Biochemist: The target is an acyl carrier protein from Actinomycetes: MPESSDRAEVFEGLAHIISNILKIPLDRITEESRITDLALVESIKLLRIAGKMERQFGIELEDDVLFQKAPLGDIANEVVALRRAARDEQRSAA

The starting nanobody, numbered sequentially along its chain, is: QVQLVESGGGLVQPGGSLRLSCAASGFTSDDVDMGWYRQAPGKQRELVARFLSTGFTFYADSVKGRFTISGDNAKNTVYLQMNSLKPEDTAVYYCNADEWDDDGTYEGYQYWGQGTQVTVSS

This is the structural model for those sequences.
């Protein structure tokens, strides 16, 4: 099944959002990157990153996800899990 | 005032093609993500494709390889080229824009067009 393809797509979307907001070249962003290592990041920019992720992936993030200084690969894993949970809720409601 | 104006919908036979256009105006920010959503009768509105301000594109699985989104943020116009159309693509297609500015709005400002009907039927 295309689970690894879904994760790769999520990571790619996340990297583009971060590149746009933090003005970091896309090729400097990897799954091992941490947002705080890429740039000096104001809280408002972290919240914009989170807002764009929620809109792009149809999810609701907890307030402190991006503040945990996790590798982007771990954040992508959480986004995949949240997308799957949201999809399952929509099917139940039907 | 932000306005989104869709065009290009219509009736087409299965296997056919259509090109949707969305002309946008009134944004005050350079950070605008645009896209297309669709809603069939009795179904929830679903994402079809997005075109981010960076040029990154994203597609729903159901349209990958058949639909292509393109555009230019400087022109505030996005296009959806829809090829190999199927009856299940029948829906109202909505242009969407998310405008992000520096005033701290986490969710952004979301705008929608009026929709354009696409009907795929023999």

Structural biologist: All the structures and outcomes here are computed predictions, and none is an experimental measurement.

Biochemist: What does F56Y/G104A do to the binder?

Structural biologist: It ranks about the same, so the starting design remains the current lead. In CDR2, tyrosine rests against target E12 and H16 just as phenylalanine does. In CDR3, position 104 only grazes target I44 with either residue.

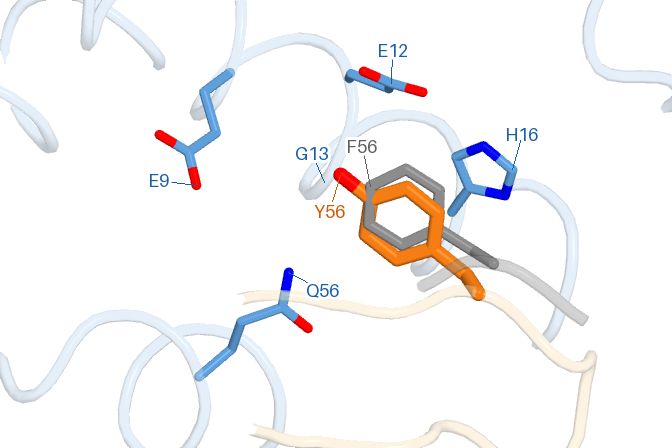
F56Y near target E12 and H16, with the old side chain gray, the new one orange and target residues blue. In every panel, a dashed line is a polar contact in that particular model; the text follows the consensus of the predictions, so the two can differ.

Biochemist: And R50Y/D101F?

Structural biologist: This mutant is less likely to bind, by the model. Originally, R50 in CDR2 hydrogen-bonds to target Q56, and the backbone of D101 in CDR3 bonds to target R48. With the two aromatics, the binder cannot be placed reliably, so I can't say which edit is responsible.

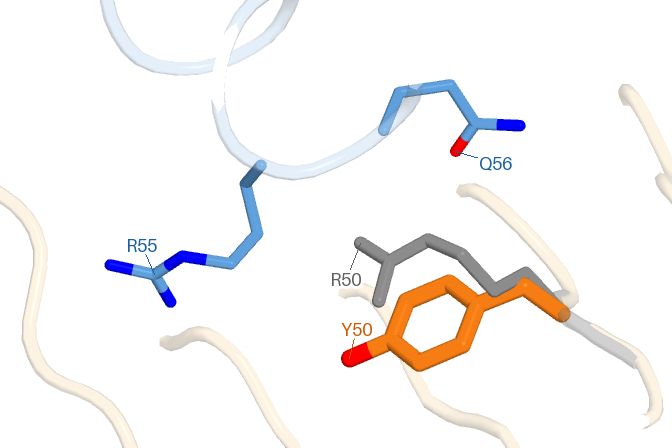
R50Y laid onto the earlier pose, beside target R55 and Q56.

Biochemist: What about F56Y/D98Y?

Structural biologist: It ranks worse, and no dependable binding geometry emerges. Since F56Y is tolerated alongside G104A, suspicion falls on D98Y. That CDR3 aspartate forms a salt bridge with target R55, which neutral tyrosine cannot do.

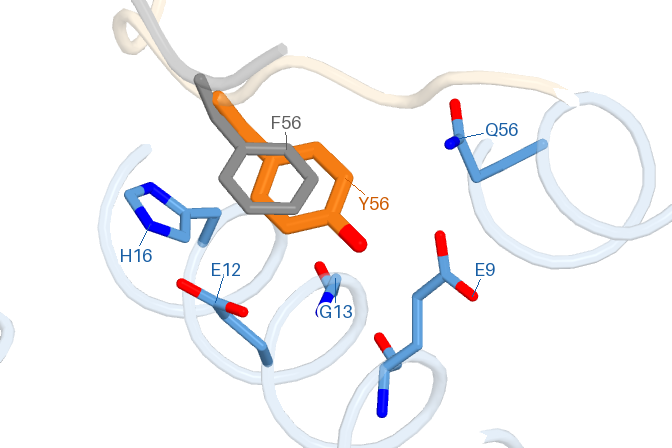
F56Y laid onto the earlier pose, near target E12 and H16.

Biochemist: How does S53T/D101L fare?

Structural biologist: It is expected to enhance affinity and becomes the current lead. Position 53 in CDR2 only brushes target N20, before and after. Leucine at 101 keeps the backbone hydrogen bond to target R48, which needs no acidic side chain, and binder T105 gains its own backbone bond to that arginine. The loop may sit better, though neither edit can take the credit alone.

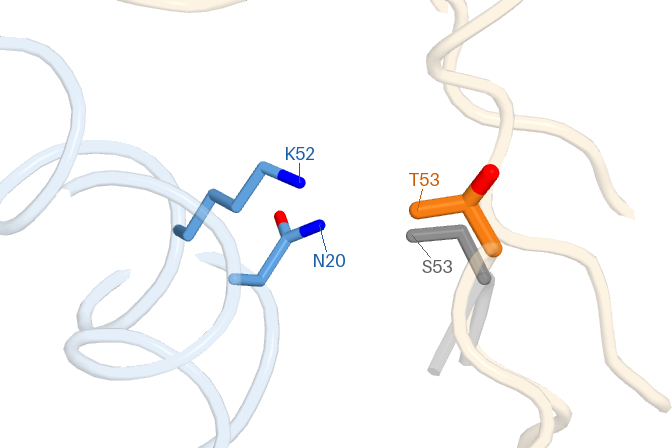
S53T beside target N20 and K52.

Biochemist: What happens with F58L/D98N?

Structural biologist: The mutant ranks lower. In CDR2, leucine still lies against target E9, Q56 and F57, as phenylalanine does. N98 stays against target R55 but loses the salt bridge. That missing charge is a plausible cause, and it fits the D98Y result.

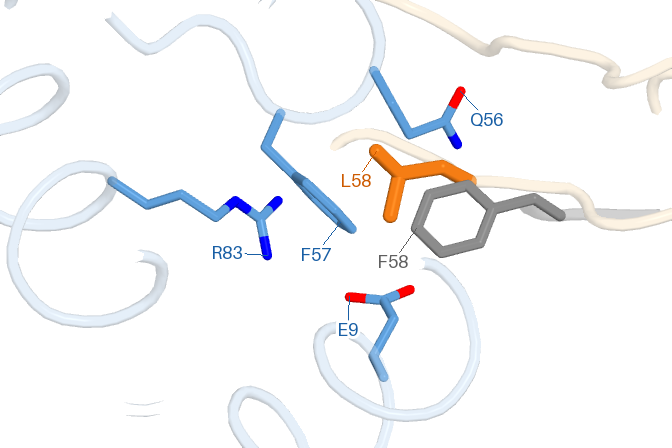
F58L among target E9, Q56, F57 and R83.

Biochemist: And T53S/Y106H?

Structural biologist: That pair is expected to reduce affinity. Position 53 stays peripheral, and histidine in CDR3 preserves the tyrosine's contact with target L47. Binder D102 gains a salt bridge to target R48, while T105 loses its backbone bond there. A more polar ring may suit the leucine less well, but the contacts don't settle it.

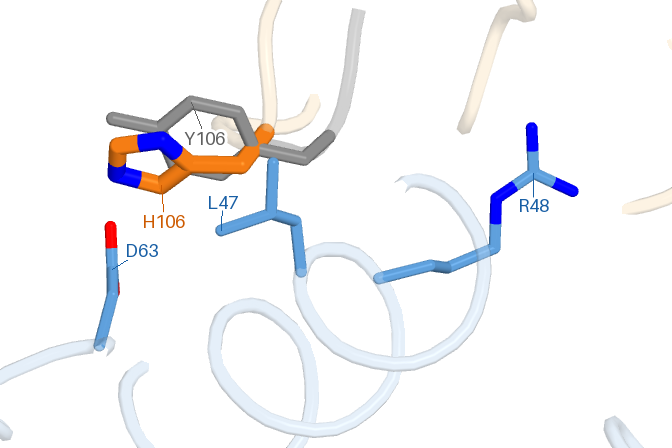
Y106H near target L47, R48 and D63.

Biochemist: What does Y59N/Q110E give?

Structural biologist: It ranks higher, and both edits go into the current lead. Q110 in CDR3 merely leans on target R55, whereas glutamate forms a salt bridge with it. Binder Y37 also gains a hydrogen bond to that arginine. Position 59 in CDR2 hardly reaches target E9 either way, so the new charge pair is the likelier explanation, although it isn't tested alone.

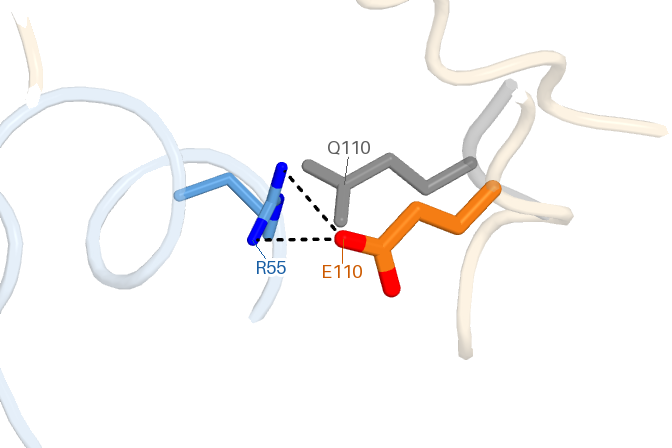
Q110E beside target R55.

Biochemist: How about R50Y/F56K?

Structural biologist: It ranks worse, and the binder adopts a different pose. In the current lead, R50 lies against target R55 and Q56, hydrogen-bonding to the latter, while F56 covers target E12, G13 and H16. Now Y50 meets target I44, and K56 forms salt bridges with target E54 and D63. Those bridges apparently don't make up for the original contacts.

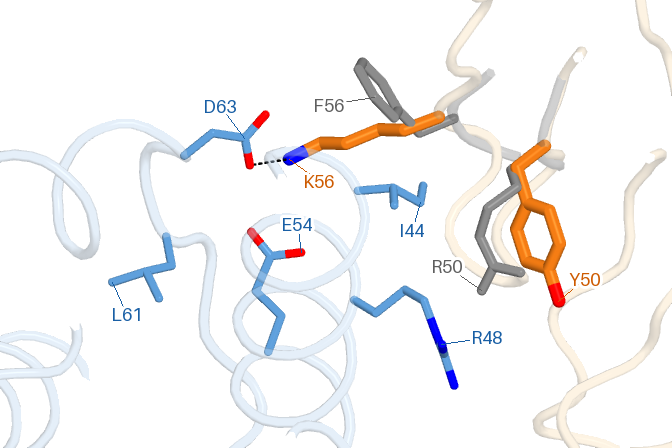
F56K and R50Y, with the old binder laid onto the new pose, near target I44, E54 and D63.

Biochemist: What is the outcome for F58Y/E110S?

Structural biologist: The mutant ranks far lower. Y58 gains a hydrogen bond to target R83 but loses the ring's contact with target Q56. Short, neutral S110 scarcely reaches target R55, so that salt bridge disappears, as does the bond from binder Y37. Losing these partners for R55 may contribute, but the tyrosine could share the blame.

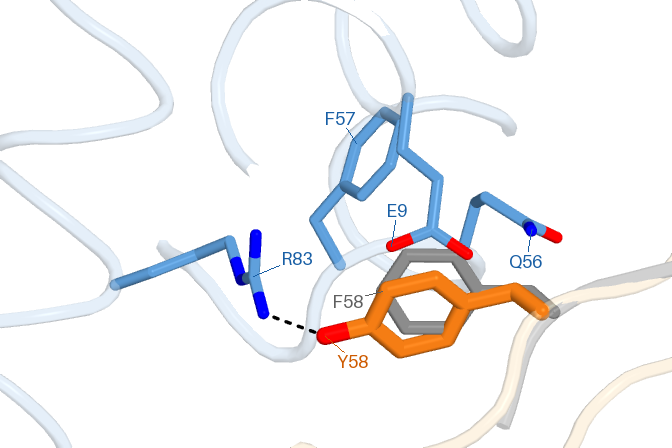
F58Y among target E9, Q56, F57 and R83.

Biochemist: And R50I/Y106S?

Structural biologist: It is much less likely to bind, by the model, which finds no convincing placement. Isoleucine cannot supply R50's hydrogen bond to target Q56, and serine offers little to replace Y106's surface against target I44, L47 and R48. Either loss could matter.

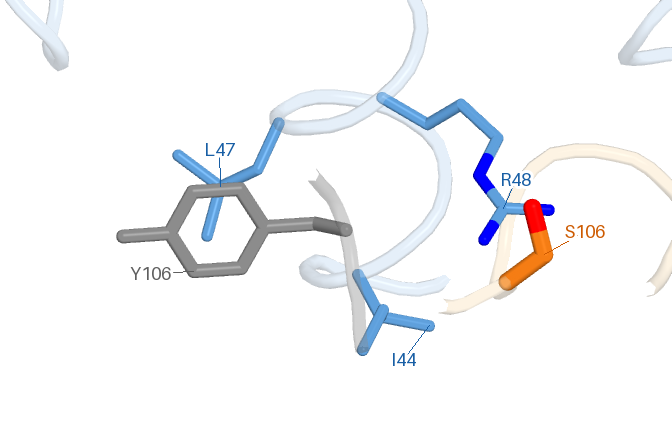
Y106S laid onto the earlier pose, near target I44, L47 and R48.

Biochemist: What comes of T53S/F58N?

Structural biologist: This one ranks better and takes over as the current lead. N58 keeps the phenylalanine's contacts with target E9, Q56 and F57, gives up R83, and hydrogen-bonds to both the side chain and backbone of Q56. Binder L47 now meets target F57, L52 meets target I17, and E46 bonds to target Q90, although R50 loses its bond to Q56. With position 53 still marginal, I suspect the small amide lets the surfaces fit more closely.

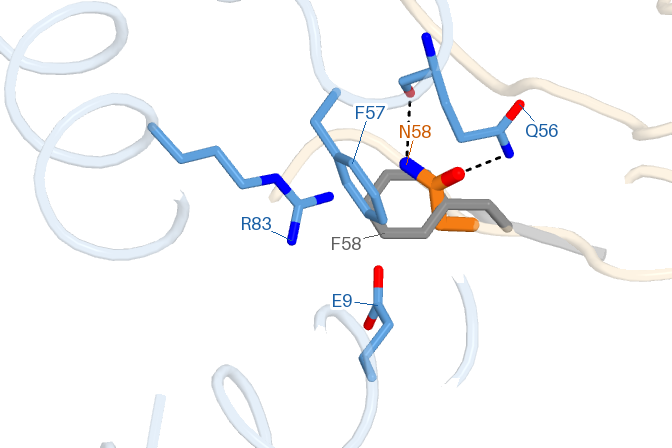
F58N among target E9, Q56, F57 and R83.

Biochemist: What about G104D/G108P?

Structural biologist: The ranking hardly moves, so neither edit is kept. Aspartate skims target I44 much as glycine does, and proline adds only a faint contact with target R55. Both CDR3 positions seem too peripheral to matter much.

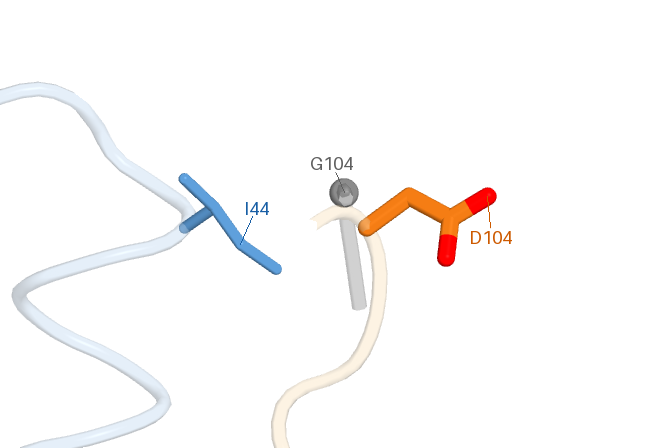
G104D beside target I44.

Biochemist: How does D31S/L101F do?

Structural biologist: It ranks far worse, with no trustworthy pose. Serine removes the charge that pairs D31, in CDR1, with target K52. L101 bonds to target R48 through its backbone, and a bulky ring might disturb that loop. Both mutants carrying F101 lack a reliable pose, but each has another suspect edit.

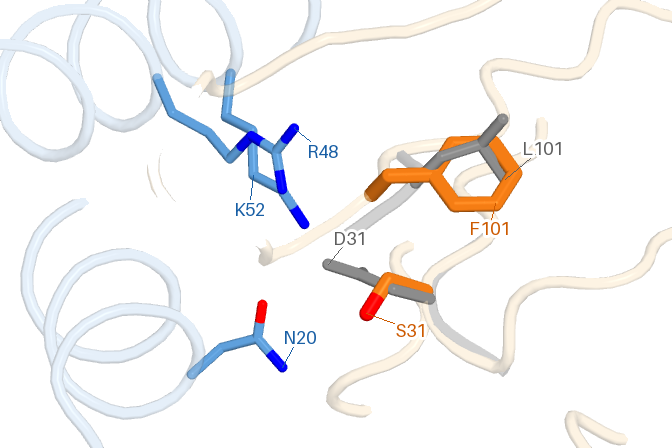
D31S and L101F laid onto the earlier pose, near target R48 and K52.

Biochemist: And F51N/N58Q?

Structural biologist: They are expected to reduce affinity sharply, and the pose shifts. The longer Q58 keeps the bond to target Q56's backbone but loses the bond to its side chain and the snug contacts with E9, Q56 and F57. F51 in CDR2 only brushes target Q56, and N51 has no steady contact. The glutamine may be too long, or losing F51 may unsettle the nanobody itself.

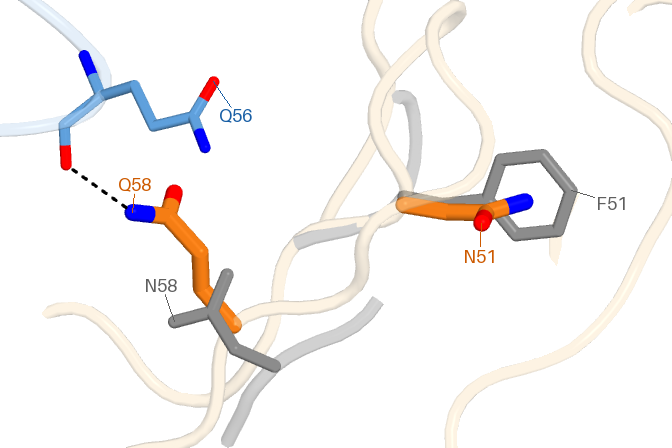
N58Q and F51N, with the old binder laid onto the new pose, near target Q56.

Biochemist: What does Y106P/G108P do?

Structural biologist: Predicted affinity is essentially unchanged, and the current lead stays. P106 keeps the tyrosine's contacts with target I44 and L47, though not R48, while position 108 remains away from the target. A compact nonpolar ring seems enough for this hydrophobic patch.

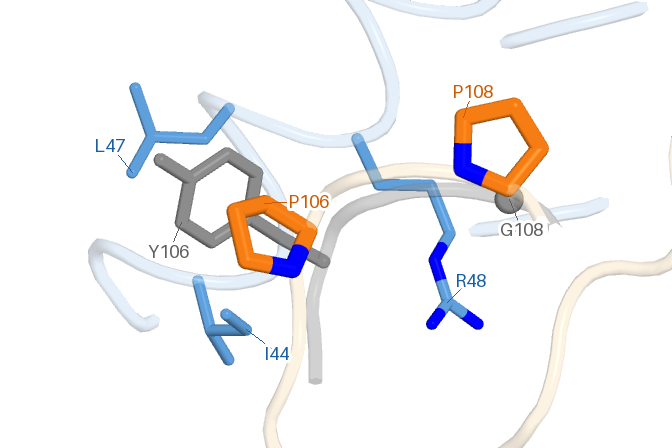
Y106P and G108P, with target I44, L47 and R48.

Biochemist: And G104D/Y106P?

Structural biologist: It ranks level with the current lead and isn't adopted. D104 stays marginal, and proline again covers target I44 and L47. Binder E110 loses its salt bridge to target R55, and N96 its hydrogen bond, but D98 and the backbone of E107 gain contacts there. The arginine's partners may be partly interchangeable.

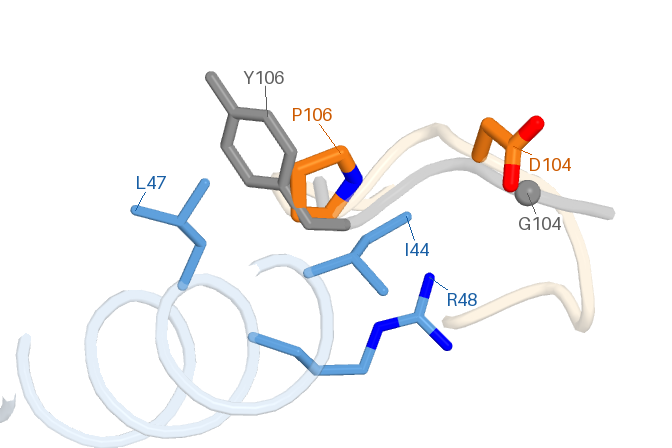
Y106P and G104D, with target I44, L47 and R48.

Biochemist: What about G104D/Y109E?

Structural biologist: The model finds it about as likely to bind, so it isn't carried forward. D104 only grazes target I44, and position 109 in CDR3 has no steady contact as tyrosine or glutamate. Extra negative charge seems to offer little without a partner.

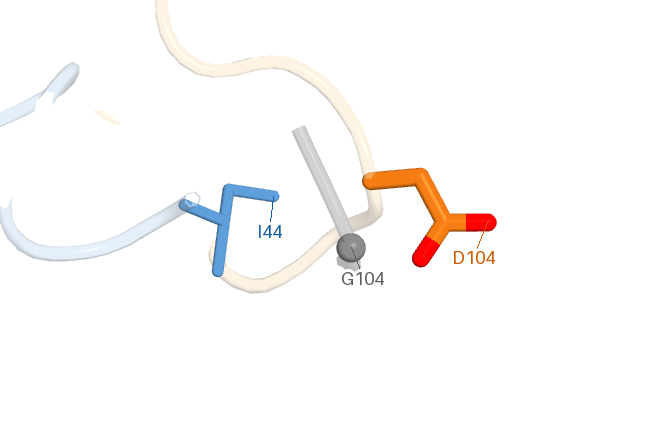
G104D near target I44.

Biochemist: How does N59Y/Y106P compare?

Structural biologist: It ranks about the same, leaving the current lead in place. Position 59 now bonds to target R83 through its backbone, which either residue can provide. P106 again holds target I44 and L47 while giving up R48.

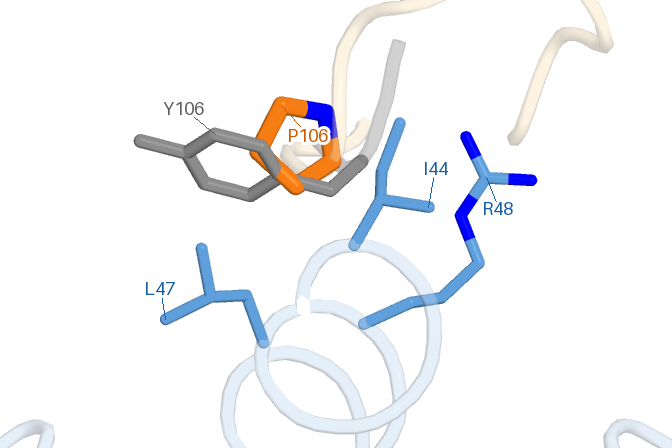
Y106P beside target I44, L47 and R48.

Biochemist: And L52F/F56W?

Structural biologist: That mutant ranks much lower. F52 in CDR2 keeps the leucine's contact with target Q56 but loses I17. W56 retains target E12, G13 and Q56 but loses E9, H16 and F57. Binder L47 also parts from target F57. The larger rings probably spoil a close fit, though their effects can't be separated.

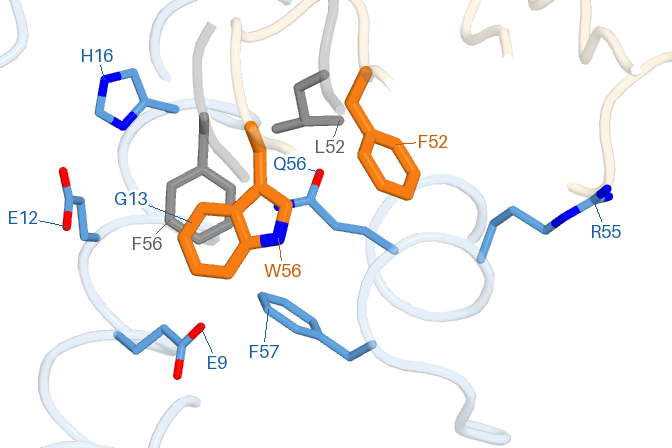
F56W and L52F, with target E9, E12, G13, H16, Q56 and F57.

Biochemist: Which design is best overall?

Structural biologist: The current lead, which carries F58N/Y59N/D101L/Q110E, with position 53 back to serine. It ranks far higher than the start, and its predicted interface is moderately confident. Its sequence is: QVQLVESGGGLVQPGGSLRLSCAASGFTSDDVDMGWYRQAPGKQRELVARFLSTGFTNNADSVKGRFTISGDNAKNTVYLQMNSLKPEDTAVYYCNADEWLDDGTYEGYEYWGQGTQVTVSS

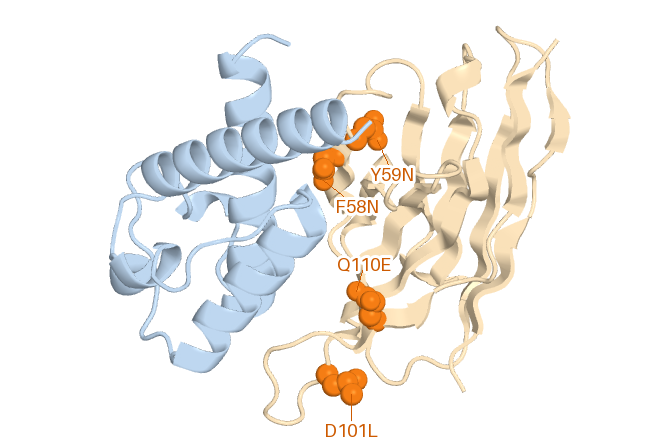
The final complex, with the target pale blue, the binder pale orange and side chains that differ from the start as orange spheres.

Biochemist: So what does this target want from a binder?

Structural biologist: The predictions favor acidic side chains placed against its basic helix: binder D31 and D33 at target K52, and D98 and E110 at target R55. Binder W100 lies along target R48 and K52, while the backbones of L101 and T105 bond to R48. Position 106 does well with tyrosine or proline against target I44 and L47.

In CDR2, they favor a close fit: leucine at 52 against target I17, a phenylalanine-sized ring at 56 over target E12, G13 and H16, and asparagine at 58 bonding to target Q56. R50 seems worth keeping despite the like charge of target R55, since every mutant replacing it ranks lower.

The edits all come in pairs, so individual blame is uncertain. Still, the predictions argue against neutralizing binder D31, D98 or E110, enlarging 52 and 56 together, and putting phenylalanine at 101 or serine or histidine at 106. The edits tried at 104, 108 and 109, which hardly meet the target, bring no predicted gain.